# Redesigning a Minibinder Against a Thioesterase Domain, Edit by Edit

The target is a thioesterase domain-containing protein from Alphaproteobacteria, and the binder is a minibinder of 94 residues. Every structure and outcome below was computed; none was measured.

Target sequence: MSDAAEIRMDAGALNAFLHRAFPEVDPEQMPQVLEVEAGRALLKLPYASRQLRPGGVISGPTMMSLADTAAYAMILARIGEVALSVTTSLNIHFLRGCKPGDLYAEATLLKLGRRIATVDVLMWTQGRERAAAKATVAYAIP
Starting binder sequence: SRKYKLIFTLPDGDDGDEEVLEVEIEEDDLDDDDDDDSFTVTVLLSGPGAGKLFRKMLQKLQLKRSSSADDFVDTFKSLAKTLNVSLKVFEDDE

A model of the two together, with the target as the first chain:
Amino acid sequence: MSDAAEIRMDAGALNAFLHRAFPEVDPEQMPQVLEVEAGRALLKLPYASRQLRPGGVISGPTMMSLADTAAYAMILARIGEVALSVTTSLNIHFLRGCKPGDLYAEATLLKLGRRIATVDVLMWTQGRERAAAKATVAYAIP
Amino acid sequence: SRKYKLIFTLPDGDDGDEEVLEVEIEEDDLDDDDDDDSFTVTVLLSGPGAGKLFRKMLQKLQLKRSSSADDFVDTFKSLAKTLNVSLKVFEDDE
Repeated sequence: MSDAAEIRMDAGALNAFLHRAFPEVDPEQMPQVLEVEAGRALLKLPYASRQLRPGGVISGPTMMSLADTAAYAMILARIGEVALSVTTSLNIHFLRGCKPGDLYAEATLLKLGRRIATVDVLMWTQGRERAAAKATVAYAIP
Repeated sequence: SRKYKLIFTLPDGDDGDEEVLEVEIEEDDLDDDDDDDSFTVTVLLSGPGAGKLFRKMLQKLQLKRSSSADDFVDTFKSLAKTLNVSLKVFEDDE
């Protein structure tokens, strides 16, 4: 697929959508979309929201959840608010322990097909060069 | 290296159990000294309701301190009980 890279939802629209779609999530624990481009999205999970409780250590499940959200945001940025897109697979490599800090997730659109979109997500707290995890997420598009 | 396969099924379908999530967890044997564990988790979703179940599980997982493959397996077992979802666990060494 070759794409003359327009976005249908910018960061503000994506953030508003995520808050509506996941109303049970504490707003302080909601990932924030920081940047959106036609093939890339950058999100942040603020560390401060996790320090309100003992054991505010960034865990594998937290990174797994953020990878899924980042991939979803990347896809919606390209196709608009489509309620029927669903995760079909997620593969995540935990490369090293994720030291405390704001957790960044960079989604890169690998392919936007007619029925399946594939997104890579790289996650770090200690700079992009020292990623804690890398995921590949596939979504079915209606 | 150890490999776990977790099969989640829902009793809600029109008939009996339907497999909705398959989770594979595979440990990396190369790095067990003083560094953090390295491992891979693969989730495959199928059937109606799998996505909703998966996101509900991810929401609850964010409250857990899971840093190893064994922790992930234990966490998934606990979640299956909490969410009333059938789970079968298969473990394969090497």

## The site and the starting interface

The target's surface here combines a strand, Val86 to Phe94, with a neighboring helical patch that includes Pro61, Thr62, Met64, Ser65 and Asp68. Loop residues such as Gly60, Leu95, Arg96 and Gly97 border it.

The binder's third strand lay antiparallel to the target strand. Backbone hydrogen bonds linked binder Phe39, Val41, Val43 and Leu45 to target Phe94, Ile92, Leu90 and Thr88. Between them, binder Thr40 and Thr42 hydrogen-bonded to target His93 and Asn91. Phe39 also rested on target Phe94, Val41 on Met64 and Phe94, and Leu45 on Thr87 and Thr88.

The binder's first helix placed Phe54 against target Met64, Leu58 against Met64, Ser65 and Asp68, and Leu61 against Pro61. Its Arg55 formed a salt bridge with target Asp68, a hydrogen bond to Tyr139 and a contact with Phe22. From the second helix, Phe72 covered target Gly60, Pro61, Met64 and Phe94.

Each step below edited the baseline, meaning the best design so far. An edit was carried forward only if the prediction improved.

## Step 1: histidine at 39, tyrosine at 54

Histidine in place of Phe39 and tyrosine in place of Phe54 were tried together. The pair was predicted to be deleterious, and the baseline stood. His39 kept both the backbone hydrogen bond and the side-chain contact with target Phe94, so position 39 offers no visible explanation. Tyr54 only grazed target Met64, where Phe54 had been firmly seated; that weaker nonpolar contact may be part of the cost.

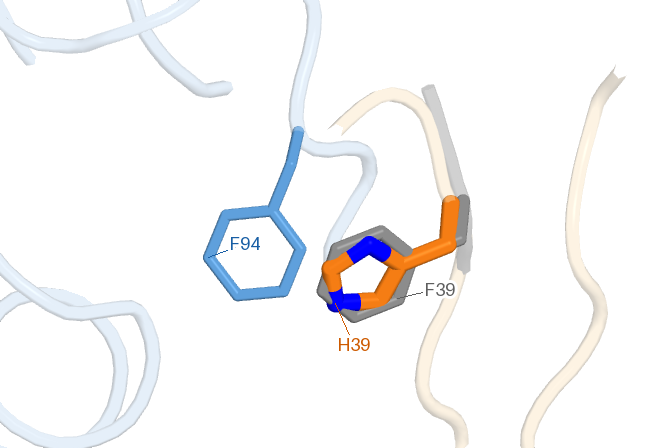
Histidine in place of Phe39 (new side chain orange, old one gray) beside target Phe94 (blue). These views use one predicted model apiece and draw its polar contacts as dashes; only those that persist from model to model count as bonds in the text.

## Step 2: asparagine at 39, isoleucine at 41, histidine at 72

This step combined asparagine in place of Phe39, isoleucine in place of Val41 and histidine in place of Phe72. It was predicted to destabilize the complex severely, and the baseline was unchanged. The model could not place the binder with any confidence, so the new contacts cannot be read. Two of the edits put polar side chains where phenylalanines had met target Phe94, a plausible source of trouble, but the three effects cannot be separated.

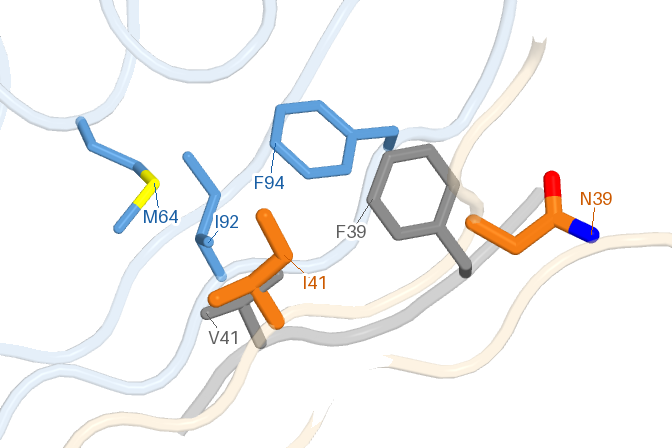
Isoleucine in place of Val41 and asparagine in place of Phe39, with target Met64, Ile92 and Phe94.

## Step 3: valine at 44, alanine at 55, histidine at 62

Valine in place of Leu44, alanine in place of Arg55 and histidine in place of Gln62 were predicted to be neutral together, and none was adopted. Val44 touched target Thr88 and Ser89 as lightly as Leu44 had. Ala55 gave up the salt bridge to target Asp68 and the other contacts of Arg55. His62 made slight contact with target Pro61 and Thr62 instead of Arg50. The charged contact at 55 therefore seems to have contributed little, unless another edit offset its loss.

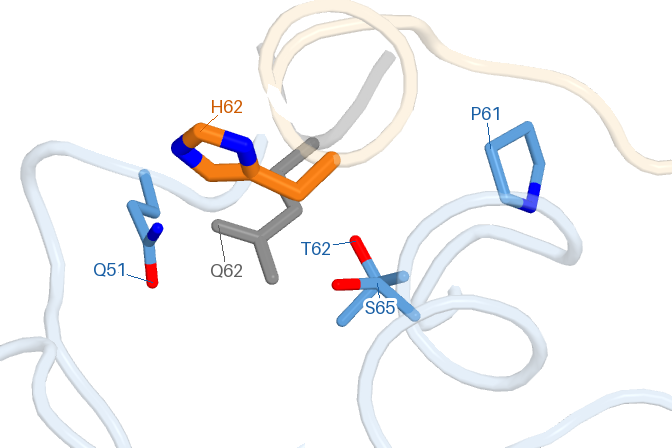
Histidine in place of Gln62, near target Gln51, Pro61, Thr62 and Ser65.

## Step 4: methionine at 36, lysine at 55

With methionine in place of Asp36 and lysine in place of Arg55, expected affinity stayed about level, so the baseline remained. Met36, in a binder loop, settled against target Arg96 and Gly97, which Asp36 had hardly reached. Lys55 kept the salt bridge to target Asp68 and the hydrogen bond to Tyr139 but lost the contact with Phe22. Lysine retains arginine's positive charge, which probably explains why the pairing with Asp68 survived.

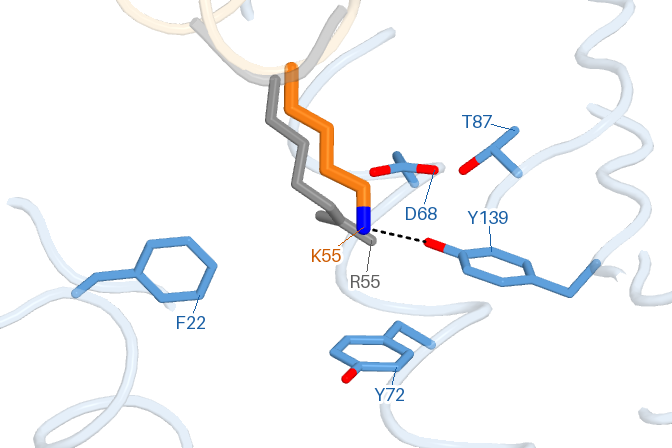
Lysine in place of Arg55, with target Phe22, Asp68, Tyr72, Thr87 and Tyr139.

## Step 5: glutamine at 55, arginine at 59, glycine at 65

Glutamine in place of Arg55, arginine in place of Gln59 and glycine in place of Arg65 made another neutral combination by prediction, and the baseline was retained. Gln55 replaced the salt bridge with an uncharged hydrogen bond to target Asp68. Arg59 brushed target Phe22, Glu24 and Val25, while Gly65 stayed at the margin near Arg53 and Ser59. Position 55 again appeared tolerant, though its partners could have masked a small effect.

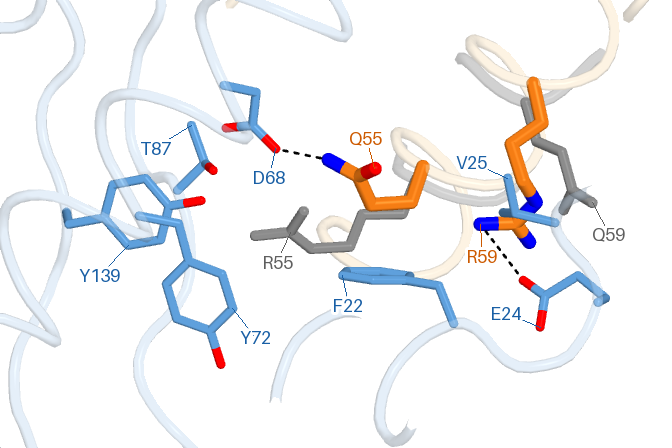
Glutamine in place of Arg55 and arginine in place of Gln59, with target Phe22, Glu24, Val25, Asp68, Tyr72, Thr87 and Tyr139.

## Step 6: asparagine at 36, serine at 41, methionine at 62

The edits were asparagine in place of Asp36, serine in place of Val41 and methionine in place of Gln62. Together they were expected to reduce affinity greatly, and they were dropped. Ser41 kept the backbone hydrogen bond to target Ile92 but lost the contacts with Met64 and Phe94. Asn36 and Met62 gained contacts, yet the binder shifted and Phe54 came away from target Met64. Serine is small and polar, so it probably fills this nonpolar spot poorly.

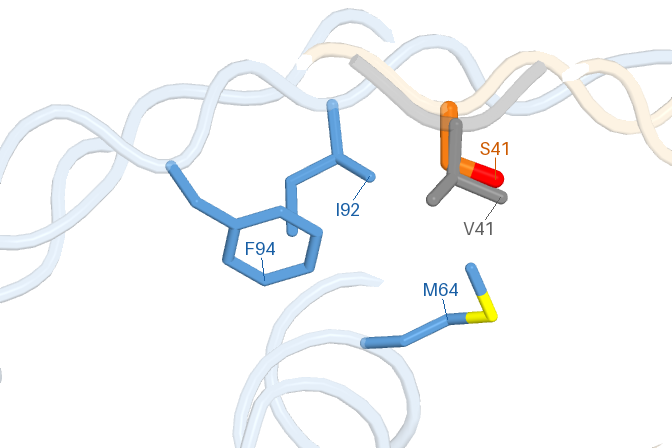
Serine in place of Val41, with target Met64, Ile92 and Phe94.

## Step 7: isoleucine at 39, glutamate at 55, tyrosine at 61

Isoleucine in place of Phe39, glutamate in place of Arg55 and tyrosine in place of Leu61 were predicted to be strongly deleterious, leaving the baseline as it was. Ile39 kept its contacts with target Phe94, and Tyr61 still met Pro61. Glu55, however, sat near target Asp68, where two negative charges would be expected to repel. The binder also shifted, costing Val41 its contact with target Phe94 and Phe72 its contacts with Gly60 and Met64. The blame cannot be assigned to one edit.

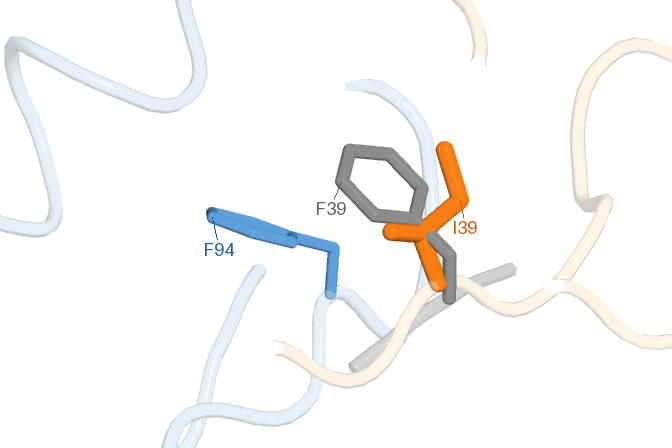
Isoleucine in place of Phe39, beside target Phe94.

## Step 8: asparagine at 36, arginine at 54

Asparagine in place of Asp36 and arginine in place of Phe54 were predicted to destabilize the complex severely, and neither was kept. No trustworthy placement emerged, so there are no new contacts to compare. Phe54 had rested on target Met64; a charged arginine is a poor substitute in a nonpolar contact, which may have contributed.

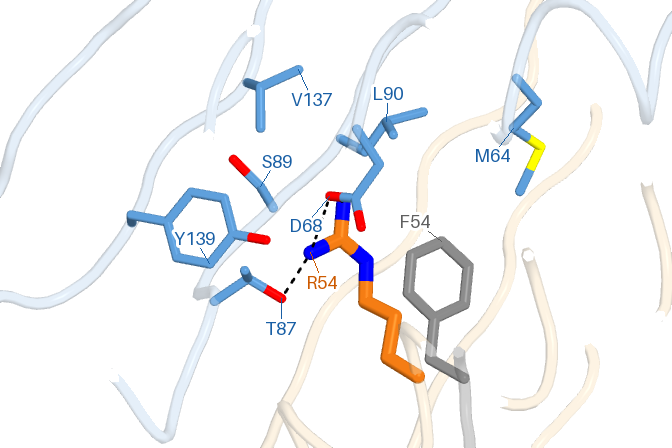
Arginine in place of Phe54, with target Met64, Asp68, Thr87, Ser89, Leu90, Val137 and Tyr139.

## Step 9: asparagine at 41, serine at 45

Asparagine in place of Val41 and serine in place of Leu45 were expected to reduce affinity greatly, so the baseline carried on. Here too the modelled placement was unreliable. Both edits exchanged nonpolar strand side chains for polar ones, at positions that had met target Met64 and Phe94 (Val41) and Thr87 and Thr88 (Leu45). Lost nonpolar contact is a likely reason, but the step does not show which position mattered more.

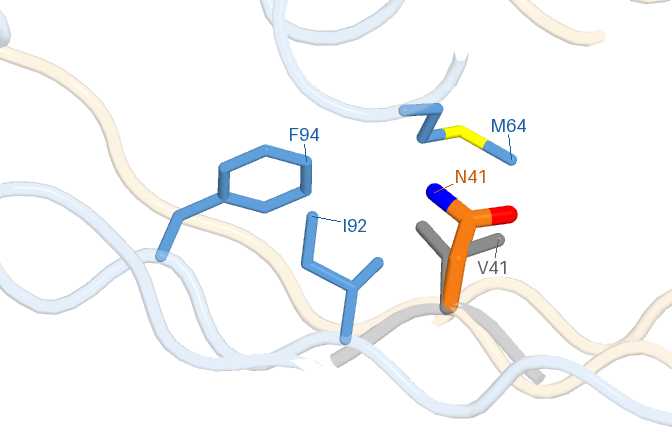
Asparagine in place of Val41, with target Met64, Ile92 and Phe94.

## Step 10: asparagine at 62, valine at 72

Asparagine in place of Gln62 and valine in place of Phe72 were predicted to be strongly deleterious, and the baseline held. Asn62 touched target Arg50 as faintly as Gln62 had. Val72 still met target Pro61 but no longer reached Gly60, Met64 or Phe94. Valine is nonpolar but much smaller than phenylalanine, so lost coverage is the likelier explanation.

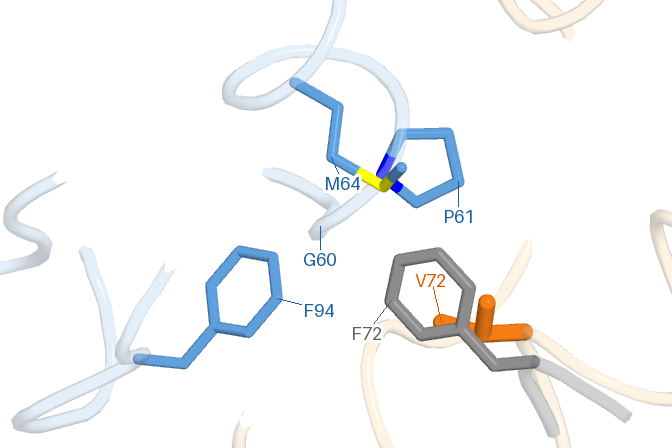
Valine in place of Phe72, with target Gly60, Pro61, Met64 and Phe94.

## Step 11: alanine at 39, methionine at 59

For alanine in place of Phe39 with methionine in place of Gln59, the prediction was a severe loss of stability, and the edits were set aside. The model gave no dependable placement. Alanine removes nearly all of the side chain that had covered target Phe94, which may account for much of the damage, although Met59 was not tested alone.

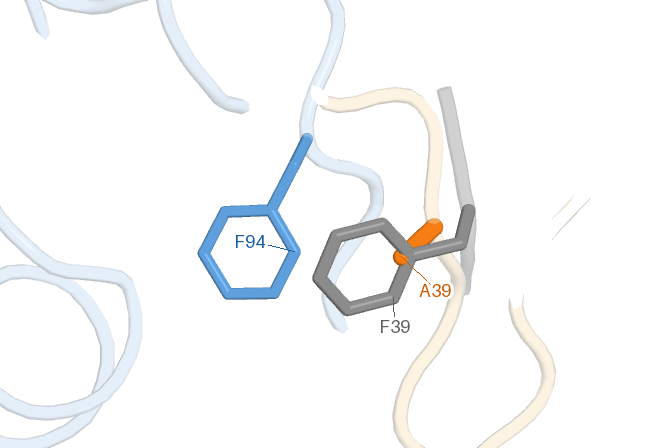
Alanine in place of Phe39, beside target Phe94.

## Step 12: histidine at 36, leucine at 65

Histidine in place of Asp36 and leucine in place of Arg65 were predicted to be deleterious, and the baseline did not change. His36 made only passing contact with target Gly97, and Leu65 gained a contact with Arg53. The contacts listed do not explain the decline.

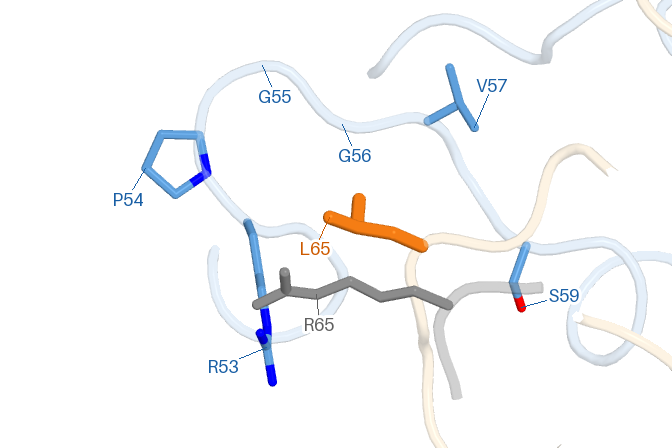
Leucine in place of Arg65, with target Arg53, Pro54, Gly55, Gly56, Val57 and Ser59.

## Step 13: phenylalanine at 41, methionine at 76

Phenylalanine in place of Val41 and methionine in place of Phe76 were expected to reduce affinity greatly, and were not adopted. Phe41 still met target Met64 but lost both the contact with Phe94 and the backbone hydrogen bond to Ile92. Met76 lost a slight contact with Met64, and as the binder shifted, Phe72 left Gly60. Phenylalanine may simply be too bulky for position 41.

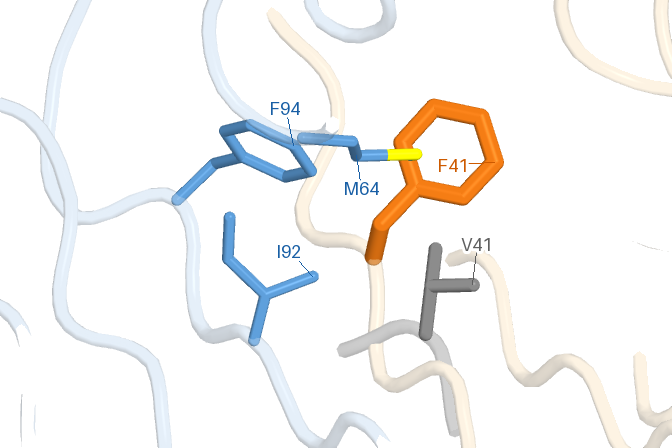
Phenylalanine in place of Val41, with target Met64, Ile92 and Phe94.

## Step 14: phenylalanine at 36, lysine at 55

Phenylalanine in place of Asp36 and lysine in place of Arg55 were predicted to be beneficial, and both entered the baseline. Phe36 spread over target Phe94, Leu95, Arg96 and Gly97, where Asp36 had barely reached Arg96. Lys55 made only faint contact with target Asp68, Thr87 and Tyr139. The same lysine had been neutral beside Met36, so the gain plausibly came from the large aromatic side chain at 36.

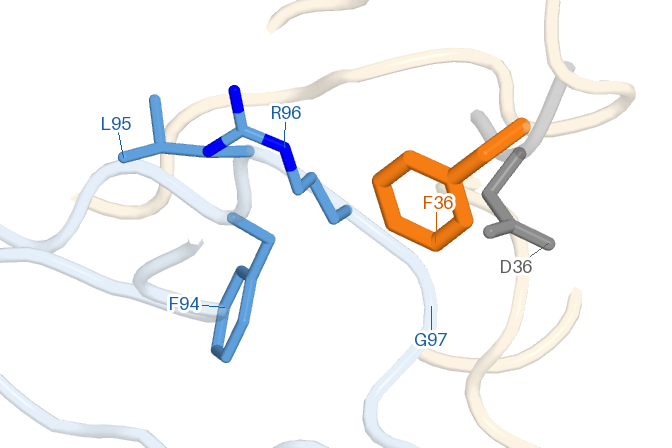
Phenylalanine in place of Asp36, with target Phe94, Leu95, Arg96 and Gly97.

## Step 15: asparagine at 44, alanine at 51, glycine at 65

Asparagine in place of Leu44, alanine in place of Gly51 and glycine in place of Arg65 were predicted to stabilize the complex further, and all three joined the baseline. The visible changes were small: Asn44 touched target Thr88 and Ser89 much as Leu44 had, Ala51 lightly met Val86 and Thr87, and Gly65 came near Val57 and Ser59. These contacts do not clearly explain the improvement or identify its source.

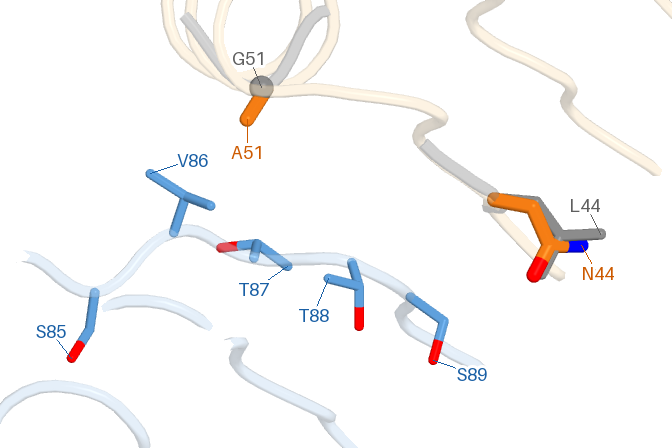
Asparagine in place of Leu44 and alanine in place of Gly51, with target Ser85, Val86, Thr87, Thr88 and Ser89.

## Step 16: threonine at 67, glutamate at 71

Threonine in place of Ser67 and glutamate in place of Asp71 were predicted to be neutral, so the baseline was kept. Thr67 gained glancing contact with target Val57, Ile58 and Ser59, while Glu71, like Asp71, made no lasting contact. Elsewhere, binder Leu58 lost its hold on target Pro61, which may have offset the small gain.

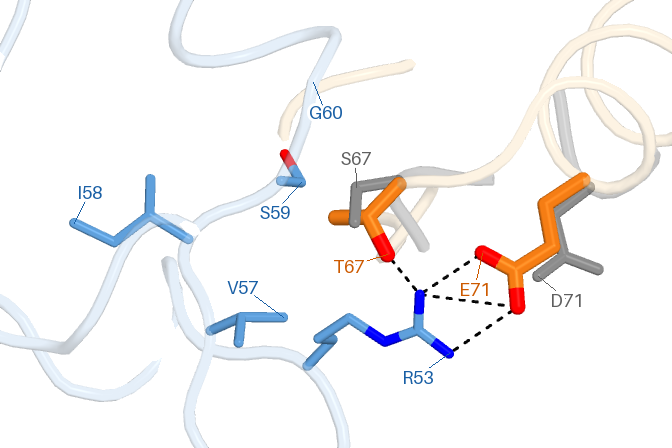
Threonine in place of Ser67 and glutamate in place of Asp71, with target Arg53, Val57, Ile58, Ser59 and Gly60.

## Step 17: valine at 62, histidine at 72

Valine in place of Gln62 and histidine in place of Phe72 were predicted to be deleterious, and the baseline remained. In this baseline, Gln62 had contacted target Thr62 and hydrogen-bonded to Ser65; Val62, which lacks a polar group, did neither. His72 retained only a faint contact with Gly60, losing Pro61, Met64 and Phe94. Both positions lost contact, so the cost cannot be divided between them.

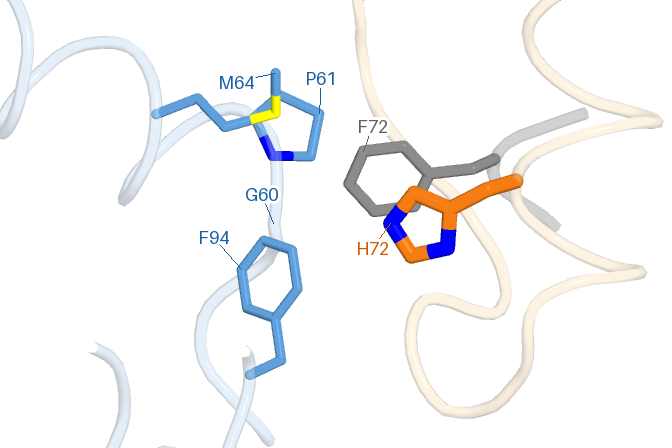
Histidine in place of Phe72, with target Gly60, Pro61, Met64 and Phe94.

## Step 18: tyrosine at 39, isoleucine at 54

Tyrosine in place of Phe39 and isoleucine in place of Phe54 were predicted to be deleterious, and neither was carried forward. Tyr39 preserved the backbone hydrogen bond and the contact with target Phe94. Ile54 lost the contacts Phe54 had made with Met64 and Leu90, although binder Val41 gained one with Met64. The smaller, nonaromatic side chain at 54 may have left a gap.

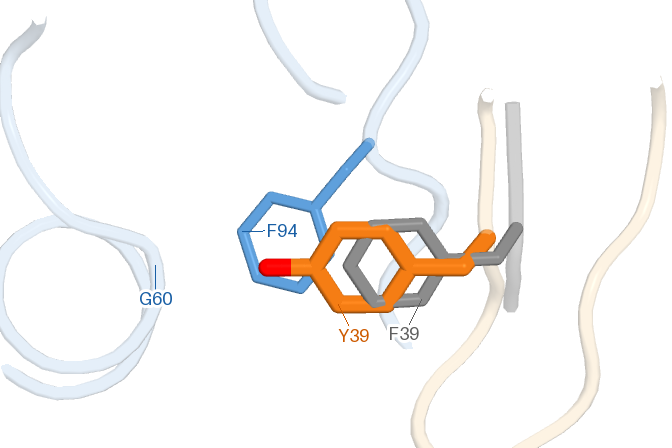
Tyrosine in place of Phe39, with target Gly60 and Phe94.

## The final design

The best design was the baseline set at step 15, carrying Phe36, Asn44, Ala51, Lys55 and Gly65. It was predicted to be a large improvement on the starting binder, with a confidently modelled interface. In that model, Lys55 formed a salt bridge with target Asp68.

Final binder sequence: SRKYKLIFTLPDGDDGDEEVLEVEIEEDDLDDDDDFDSFTVTVNLSGPGAAKLFKKMLQKLQLKGSSSADDFVDTFKSLAKTLNVSLKVFEDDE

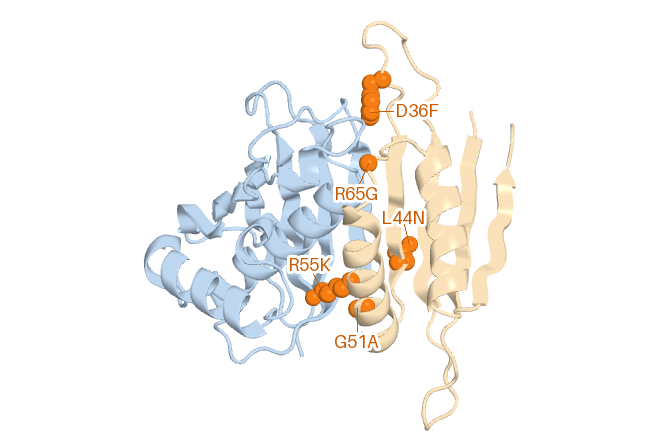
The whole final complex, with the target pale blue, the binder pale orange and the side chains that differ from the start shown as orange spheres.

## What this target wants from a binder

The predictions favor a strand paired with target residues 88 to 94, backed by nonpolar side chains over Met64, Pro61 and Phe94. At position 41, valine was the best residue tried: isoleucine, serine, asparagine and phenylalanine all appeared in strongly deleterious combinations. Leucine is the safer choice at 45, though serine there was tested only alongside an edit at 41.

Phenylalanine is favored at 39, 54 and 72. Every replacement tried at these positions belonged to a losing combination, whether polar, smaller or, at 39 and 54, tyrosine. Because other edits were always present, the size of each position's contribution remains uncertain. At 39, contact with target Phe94 often survived even when the prediction worsened, so contact alone is not a sufficient guide.

At position 36, a large aromatic side chain that covers target Phe94 to Gly97 looks best. Methionine was neutral in its combination, while asparagine and histidine appeared only in losing ones. Position 55 seems forgiving: lysine, glutamine and alanine were all tolerated in combinations, but glutamate near target Asp68 is best avoided. Glutamine at 62 is a reasonable choice for its hydrogen bond to target Ser65, although histidine was tolerated there in the starting background. Asparagine at 44, alanine at 51 and glycine at 65 are favored as a set, without evidence for which one matters most.